# Mutations in a minibinder against an Arm DNA-binding domain-containing protein

The target is an Arm DNA-binding domain-containing protein from *Bacteroides ovatus*.

Target sequence: MRQTFSLLFFLKKRQNHMEGLHPIMVRITINGESTEVSTGQKSLIANWNIRLHQCVGSSAKQTNLFLKSIRFRLNQIYYQQTLYGQMTTSKKVRDTFTGADKKCIIYYRYLNCIMRV

Starting binder sequence: GKLDEFIKRFMKRMFQAMKDELQELIDEFADLIEESGGDDEAVQTMLEFLKFNQNIQDRFLKQLA

Structure prediction before any mutation:
């Protein structure tokens, strides 16, 4: 049975708050089950390309580089956890990514740097 | 056996390709830091994150050597 893996970056839109910066999230989907993680990045709705799943415009370079870096780490975790054909879950990938299994706290430090409220 | 060696060789190639991609990311991020003057703490922490990922990749390659 083949395992499926996909990552989707999207804006977390607030109800009744269509103005201002919205958090960018990543959805990890493995075998049809999904979990979502904060990227710590934000975007205006007007600056977000839904079809390309990234920021657009003159100020998008840094944000998209952060998203590419997050995509790389999630891919790295997935291939590590599926070594020799083993199966994994979106929750296991998420937990490794956020450091919930205490293997890496650097991403948590990144989120703290951007001053979550 | 031979199947184990095939899988190991395939994984070495895959992880090497990922290492090359990671180096490209690090180079792009270093350019960004030079353009910005290096004063953004979040940018510095993400570069540290990328270097951590590079160490992980190197360890995997060593295990498969």
């Amino acid at each position: 049975m083949r395992q499926t893996f996909s990552l989707l970056f999207f804006l977390k839109k607030r109800q009744n708050h269509m103005e201002g910066l919205h958090p960018i999230m990543v959805r990890i989907t493995i075998n049809g089950e999904s979990t979502e993680v904060s990227t710590g990045q934000k975007s205006l709705i007007a600056n977000w390309n839904i079809r390309l799943h990234q920021c657009v415009g003159s100020s998008a370079k840094q944000t998209n580089l952060f998203l590419k870096s997050i995509r790389f780490r999630l891919n790295q975790i997935y291939y590590q956890q599926t070594l020799y054909g083993q199966m994994t879950t979106s929750k296991k990938v998420r937990d490794t990514f956020t450091g919930a299994d205490k293997k890496c706290i650097i991403y948590y430090r990144y989120l703290n740097c951007i001053m979550r409220v | 056996g031979k199947l184990d060696e095939f899988i190991k060789r395939f994984m070495k190639r895959m992880f090497q390709a990922m290492k090359d991609e990671l180096q490209e990311l690090i180079d792009e991020f270093a350019d960004l830091i030079e353009e910005s003057g290096g004063d953004d703490e979040a940018v510095q922490t993400m570069l540290e994150f990328l270097k951590f990922n590079q160490n992980i990749q190197d360890r995997f390659l060593k295990q498969l050597a």

All structures and binding effects described here are computed, not measured.

## Alanine in place of Met18

The binder is changed by alanine in place of Met18, and predicted binding is impaired. Methionine, on the binder's first helix, lies against target Phe72 and Gln76, whereas alanine reaches only Phe72 and probably leaves a gap. The starting binder remains the working design.

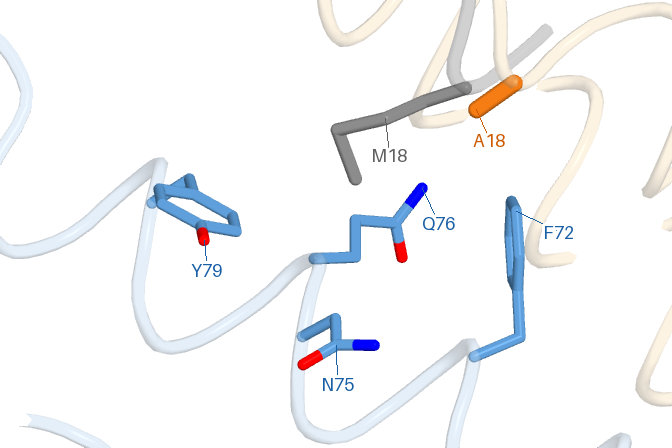
Alanine (new, orange) in place of Met18 (old, gray), with target Phe72, Asn75, Gln76 and Tyr79 in blue. Dashes in these pictures mark polar contacts in a single prediction; only those that persist from model to model count as bonds in the text.

## Glutamine in place of Glu21

No effect on affinity is expected from glutamine in place of Glu21. Both rest on target Phe72, suggesting that this contact needs no charge. Binder Ala42 also picks up target Ile114. The mutation is set aside.

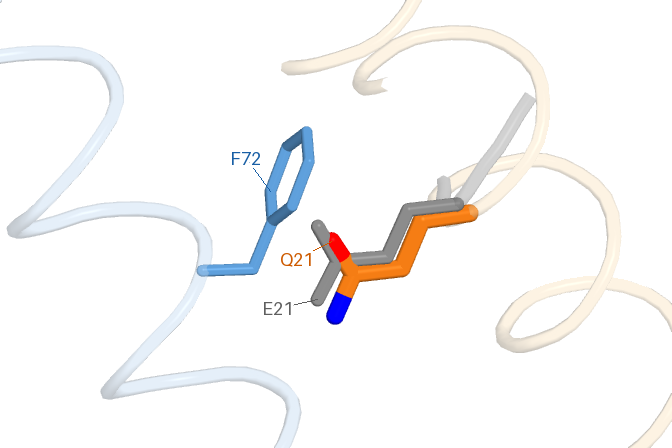
Glutamine in place of Glu21, with target Phe72.

## Lysine in place of Glu28

The design with lysine in place of Glu28 loses predicted affinity. Contact with target Leu65 persists, but a salt bridge to target Lys68 gives way to neighboring positive charges, which likely repel. Binder Glu48 also loses its bridge to target Arg109. Glu28 stays.

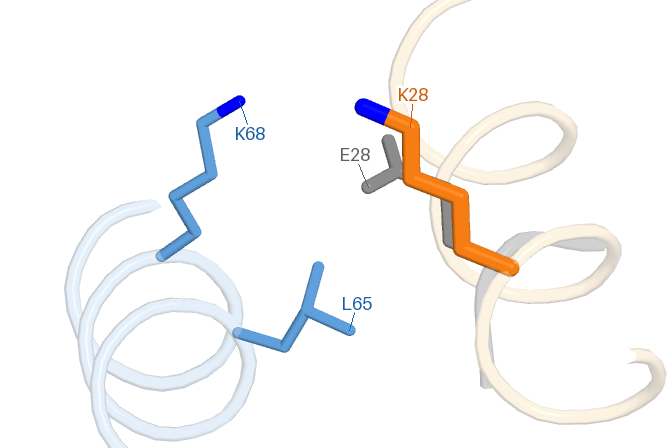
Lysine in place of Glu28, with target Leu65 and Lys68.

## Tryptophan in place of Glu41, serine in place of Leu50

The binder's second helix receives tryptophan in place of Glu41 and serine in place of Leu50. Weaker predicted binding follows. The binder sits differently, with position 41 leaving target Cys113 for Gln62 and Phe66, and position 50 losing a glancing contact with target Ser69. Either mutation could be responsible, and neither is kept.

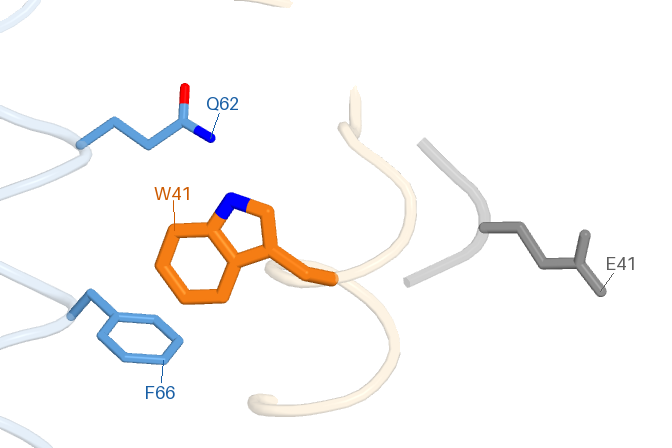
Tryptophan in place of Glu41, with target Gln62 and Phe66 and the old binder overlaid on the new pose.

## Serine in place of Thr45

Serine in place of Thr45 has essentially no effect on modelled affinity. Threonine meets target Arg109, Tyr110 and Cys113, while serine, a methyl group smaller, retains only Tyr110. The other contacts therefore seem dispensable. The working design keeps threonine.

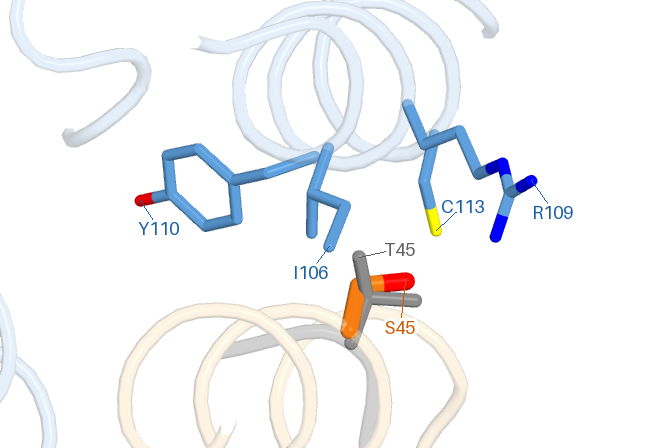
Serine in place of Thr45, with target Arg109, Tyr110 and Cys113.

## Histidine in place of Leu22

With histidine in place of Leu22, predicted affinity falls. Both contact target Phe72, but the more polar histidine may suit that nonpolar ring less well. Salt bridges from binder Glu28 and Glu35 to target Lys68 and Lys61 also disappear. Leucine is retained.

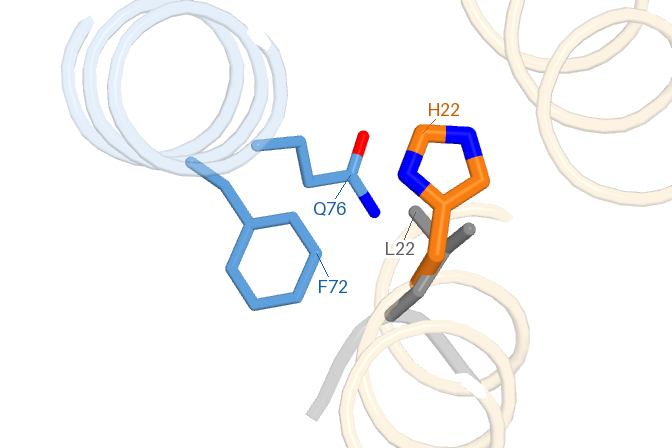
Histidine in place of Leu22, with target Phe72 and Gln76.

## Tryptophan in place of Met18

The binder takes tryptophan in place of Met18, and predicted binding is enhanced. The indole keeps target Phe72 and Gln76 and extends to Tyr79 and Gln80. Together with the alanine result, this suggests that covering more of this target helix helps. The hydrogen bond to the Gln76 side chain also passes from binder Gln57 to Asn53. This becomes the working design.

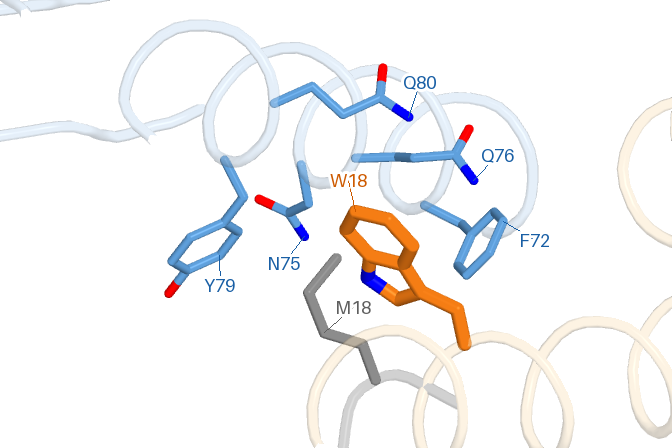
Tryptophan in place of Met18, with target Phe72, Gln76, Tyr79 and Gln80.

## Phenylalanine in place of Leu50

The predicted effect of phenylalanine in place of Leu50 is detrimental. Leucine only grazes target Ser69, while the ring presses against Ser69 and Phe72. However, binder Trp18 loses target Gln80 and binder Met46 loses Ser69, so the added bulk may displace useful packing. Leu50 stays.

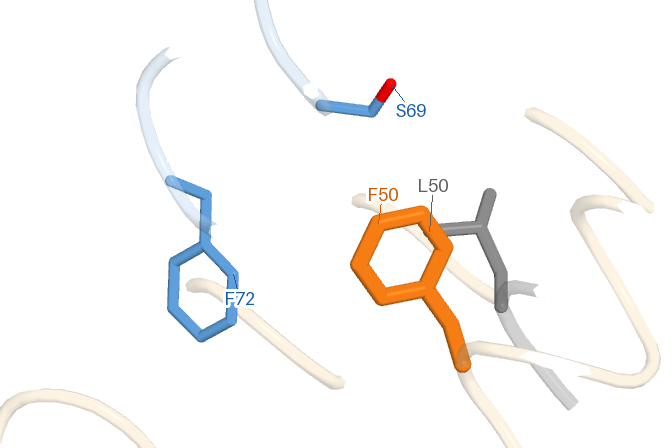
Phenylalanine in place of Leu50, with target Ser69 and Phe72.

## Tyrosine in place of Phe10

The design with tyrosine in place of Phe10 roughly matches the working design in predicted affinity. Phenylalanine has no consistent partner on the target, whereas tyrosine reaches its Tyr79 and Leu83. These added contacts bring no evident benefit, and the mutation is dropped.

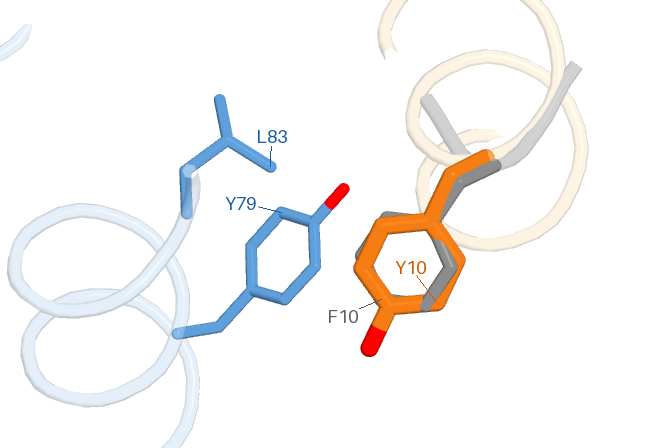
Tyrosine in place of Phe10, with target Tyr79 and Leu83 and the old binder overlaid on the new pose.

## Histidine in place of Phe52

The binder is given histidine in place of Phe52, with no net effect on predicted binding. In the working design, phenylalanine merely brushes target Cys104; histidine settles against target Ile106 instead. The mutation is not carried forward.

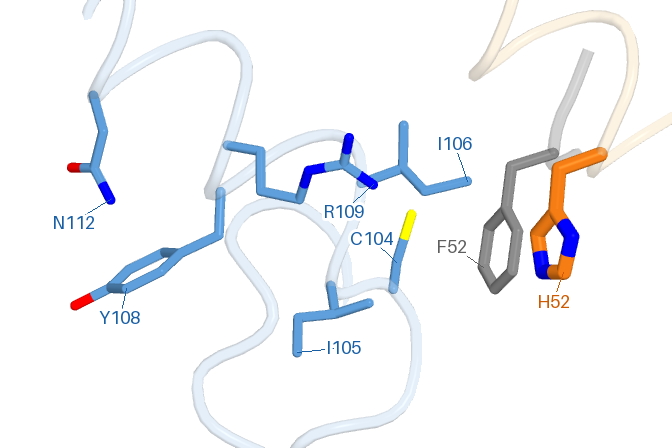
Histidine in place of Phe52, with target Cys104 and Ile106.

## Lysine in place of Phe52

Lysine in place of Phe52 is expected to leave affinity about the same. A faint contact with target Cys104 becomes a faint one with Ile106. Since aromatic, polar and charged residues fare alike, this position probably contributes little. Phe52 remains.

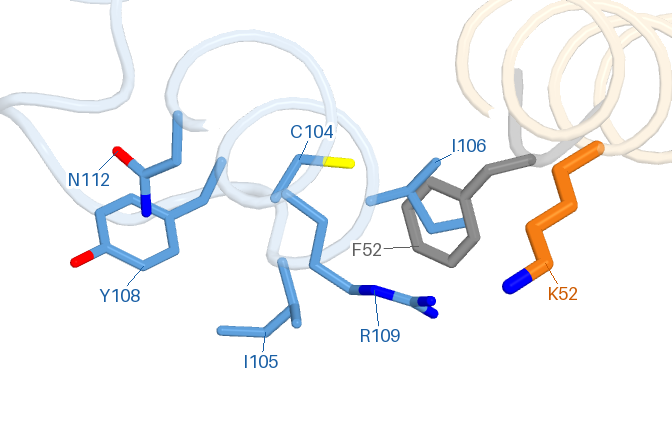
Lysine in place of Phe52, with target Cys104, Ile106 and Arg109.

## Proline in place of Leu22, valine in place of Glu48

Proline in place of Leu22 with valine in place of Glu48 gives a large loss of predicted affinity. Previously, leucine met target Phe72 and glutamate formed a salt bridge with target Arg109; the mutated binder cannot be placed reliably. Proline may break the first helix, and valine cannot form the bridge, but their effects are not separable. Both are discarded.

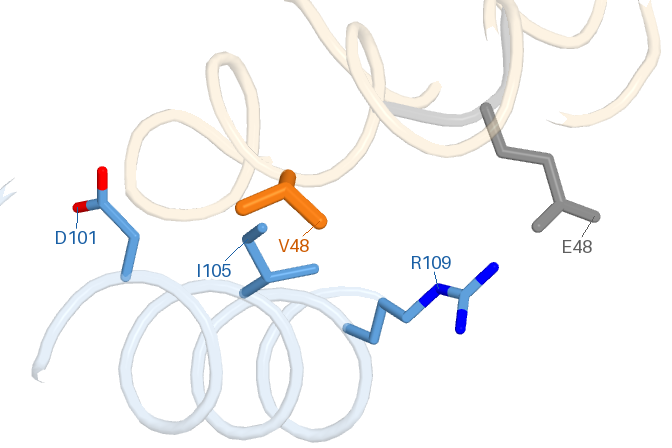
Valine in place of Glu48, overlaid on the earlier design's pose, with target Asp101, Ile105 and Arg109.

## Glutamate in place of Ile7, glutamine in place of Glu21

The binder is changed by glutamate in place of Ile7 and glutamine in place of Glu21. Stronger predicted binding follows. Position 7 loosens its contact with target Tyr84, position 21 stays on target Phe72, and binder Met11 loses target Leu83, none of which explains the gain. Gln21 alone was neutral in the starting binder, hinting at a role for Glu7 or the combination. Both join the working design.

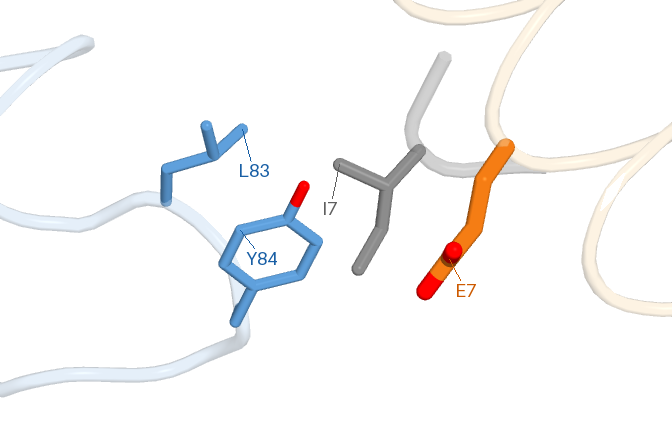
Glutamate in place of Ile7, with target Leu83 and Tyr84.

## Tyrosine in place of Phe10, alongside Glu7 and Gln21

In this working design, tyrosine in place of Phe10 is detrimental to predicted affinity. A marginal contact shifts from target Leu83 to Tyr79, which binder Met14 now also meets. These changes offer no clear cause, but the earlier neutral result suggests that the mutation's effect depends on the surrounding sequence. Phe10 stays.

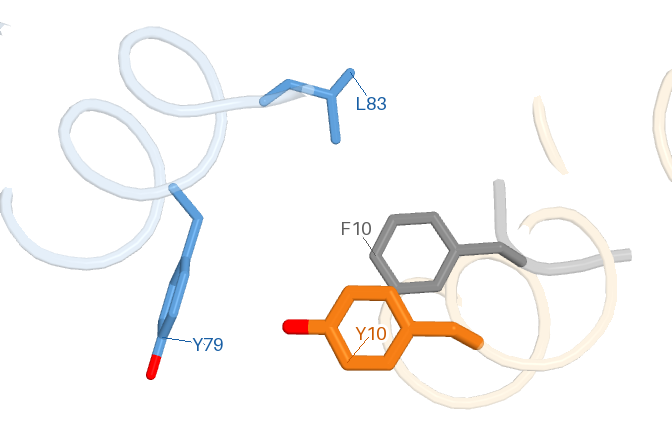
Tyrosine in place of Phe10, with target Tyr79 and Leu83.

## Isoleucine in place of Phe29, histidine in place of Leu32

The design with isoleucine in place of Phe29 and histidine in place of Leu32 drops steeply in predicted affinity. Phe29 had covered target Leu65 and Phe66, and Leu32 had met target Gln62; the new binder's placement is uncertain. A smaller side chain beside a more polar one plausibly undermines hydrophobic packing, although neither is tested alone. Neither is kept.

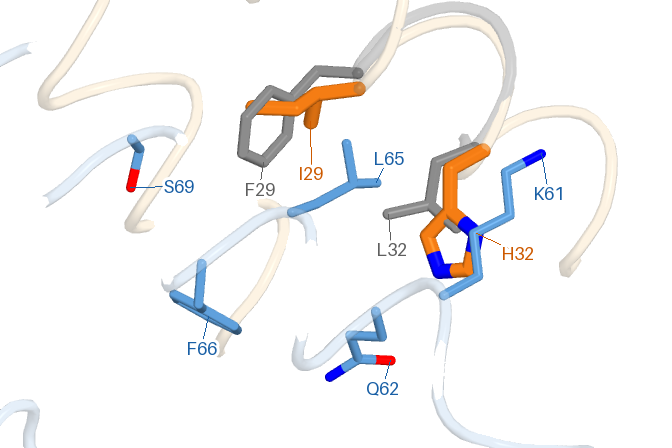
Isoleucine in place of Phe29 and histidine in place of Leu32, with target Gln62, Leu65 and Phe66.

## Lysine in place of Phe60

The binder receives lysine in place of Phe60, and predicted binding improves. Neither residue consistently contacts the target in this background, though binder Met11 regains target Leu83. The benefit may be indirect, perhaps because lysine suits a site away from the interface better than a hydrophobic ring does. Lys60 enters the working design.

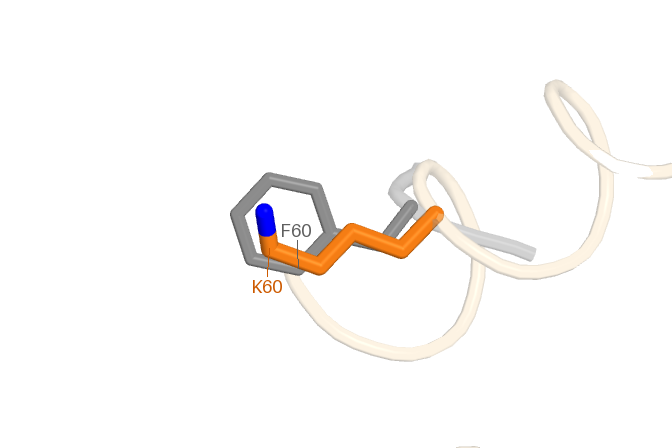
Lysine in place of Phe60, with no target residue near enough to draw.

## Aspartate in place of Glu41

No appreciable effect on affinity is expected from aspartate in place of Glu41. The shorter side chain preserves the charge and gives up only a slight touch on target Cys113, which apparently matters little. Glu41 is retained.

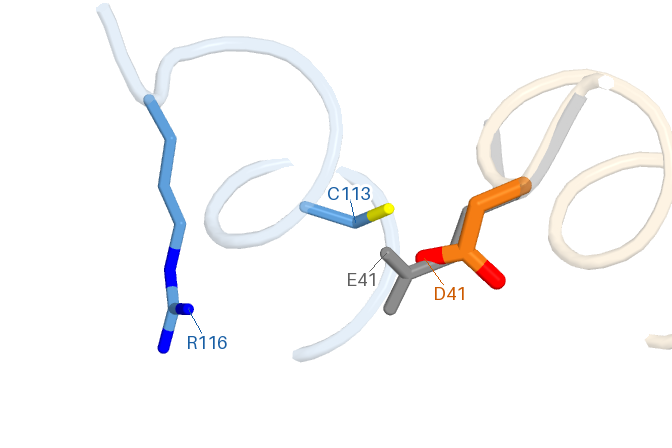
Aspartate in place of Glu41, with target Cys113 and Arg116.

## Valine in place of Leu22, aspartate in place of Asn53

With valine in place of Leu22 and aspartate in place of Asn53, predicted affinity falls sharply. Position 22 still meets target Phe72 and position 53 still hydrogen-bonds to target Gln76. Binder Met11 loses target Leu83, but the contacts hardly account for so large a drop. Valine's weaker helix preference or the cost of burying a charge could contribute. Both mutations are dropped.

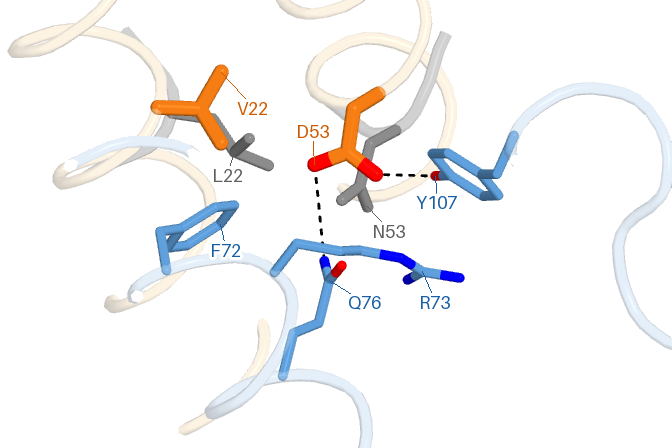
Valine in place of Leu22 and aspartate in place of Asn53, with target Phe72, Arg73 and Gln76.

## Asparagine in place of Glu7, tyrosine in place of Phe29

The binder takes asparagine in place of Glu7 and tyrosine in place of Phe29, with no net change in predicted binding. Asparagine sits more fully against target Tyr84. Tyrosine preserves the packing with target Leu65 and Phe66 and adds hydrogen bonds to Ser69 and the Leu65 backbone, which may merely replace bonds to water. Neither mutation is adopted.

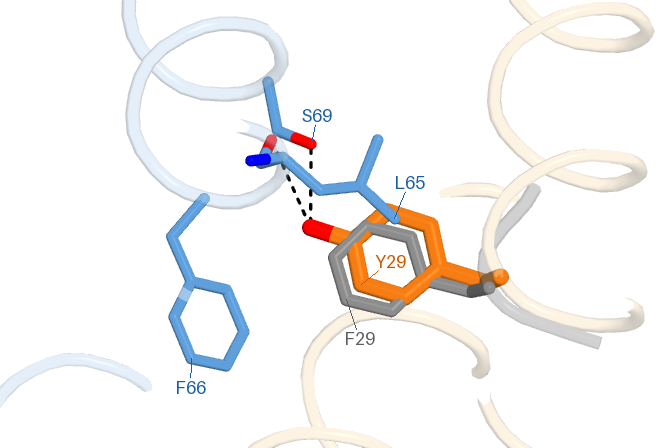
Tyrosine in place of Phe29, with target Leu65, Phe66 and Ser69.

## The final design and what the target favors

The best design carries Glu7, Trp18, Gln21 and Lys60, and is predicted to bind far better than the starting binder.

Final binder sequence: GKLDEFEKRFMKRMFQAWKDQLQELIDEFADLIEESGGDDEAVQTMLEFLKFNQNIQDRKLKQLA

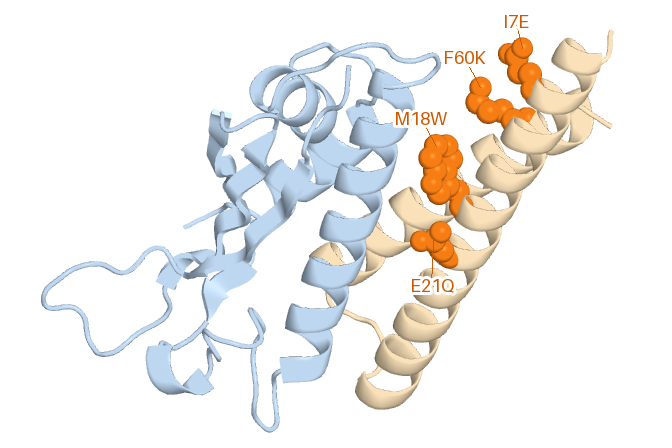
The final complex, with the target pale blue, the binder pale orange and the mutated side chains as orange spheres.

The predictions favor a largely hydrophobic binder face along the target helix bearing Leu65, Phe66 and Phe72. On the binder's first helix, this means bulky tryptophan at 18, leucine at 22 and probably an aromatic ring at 29, supported by Leu25 and Leu32. Acidic Glu24, Glu28 and Glu35 complement target Lys68 and Lys61. On the second helix, binder Val43, Met46 and Phe49 supply packing, although they are never varied, and Asn53 hydrogen-bonds to target Gln76.

Binder positions 45 and 52 tolerate the substitutions tried. At the margins, the predictions favor lysine at 60 and the pairing of Glu7 with Gln21, while extra contacts alone are no guarantee of a gain. They argue against alanine at 18, histidine at 22, positive charge at 28 and phenylalanine at 50, and most strongly against the paired mutations that replace Leu22 along with Glu48 or Asn53, or Phe29 along with Leu32.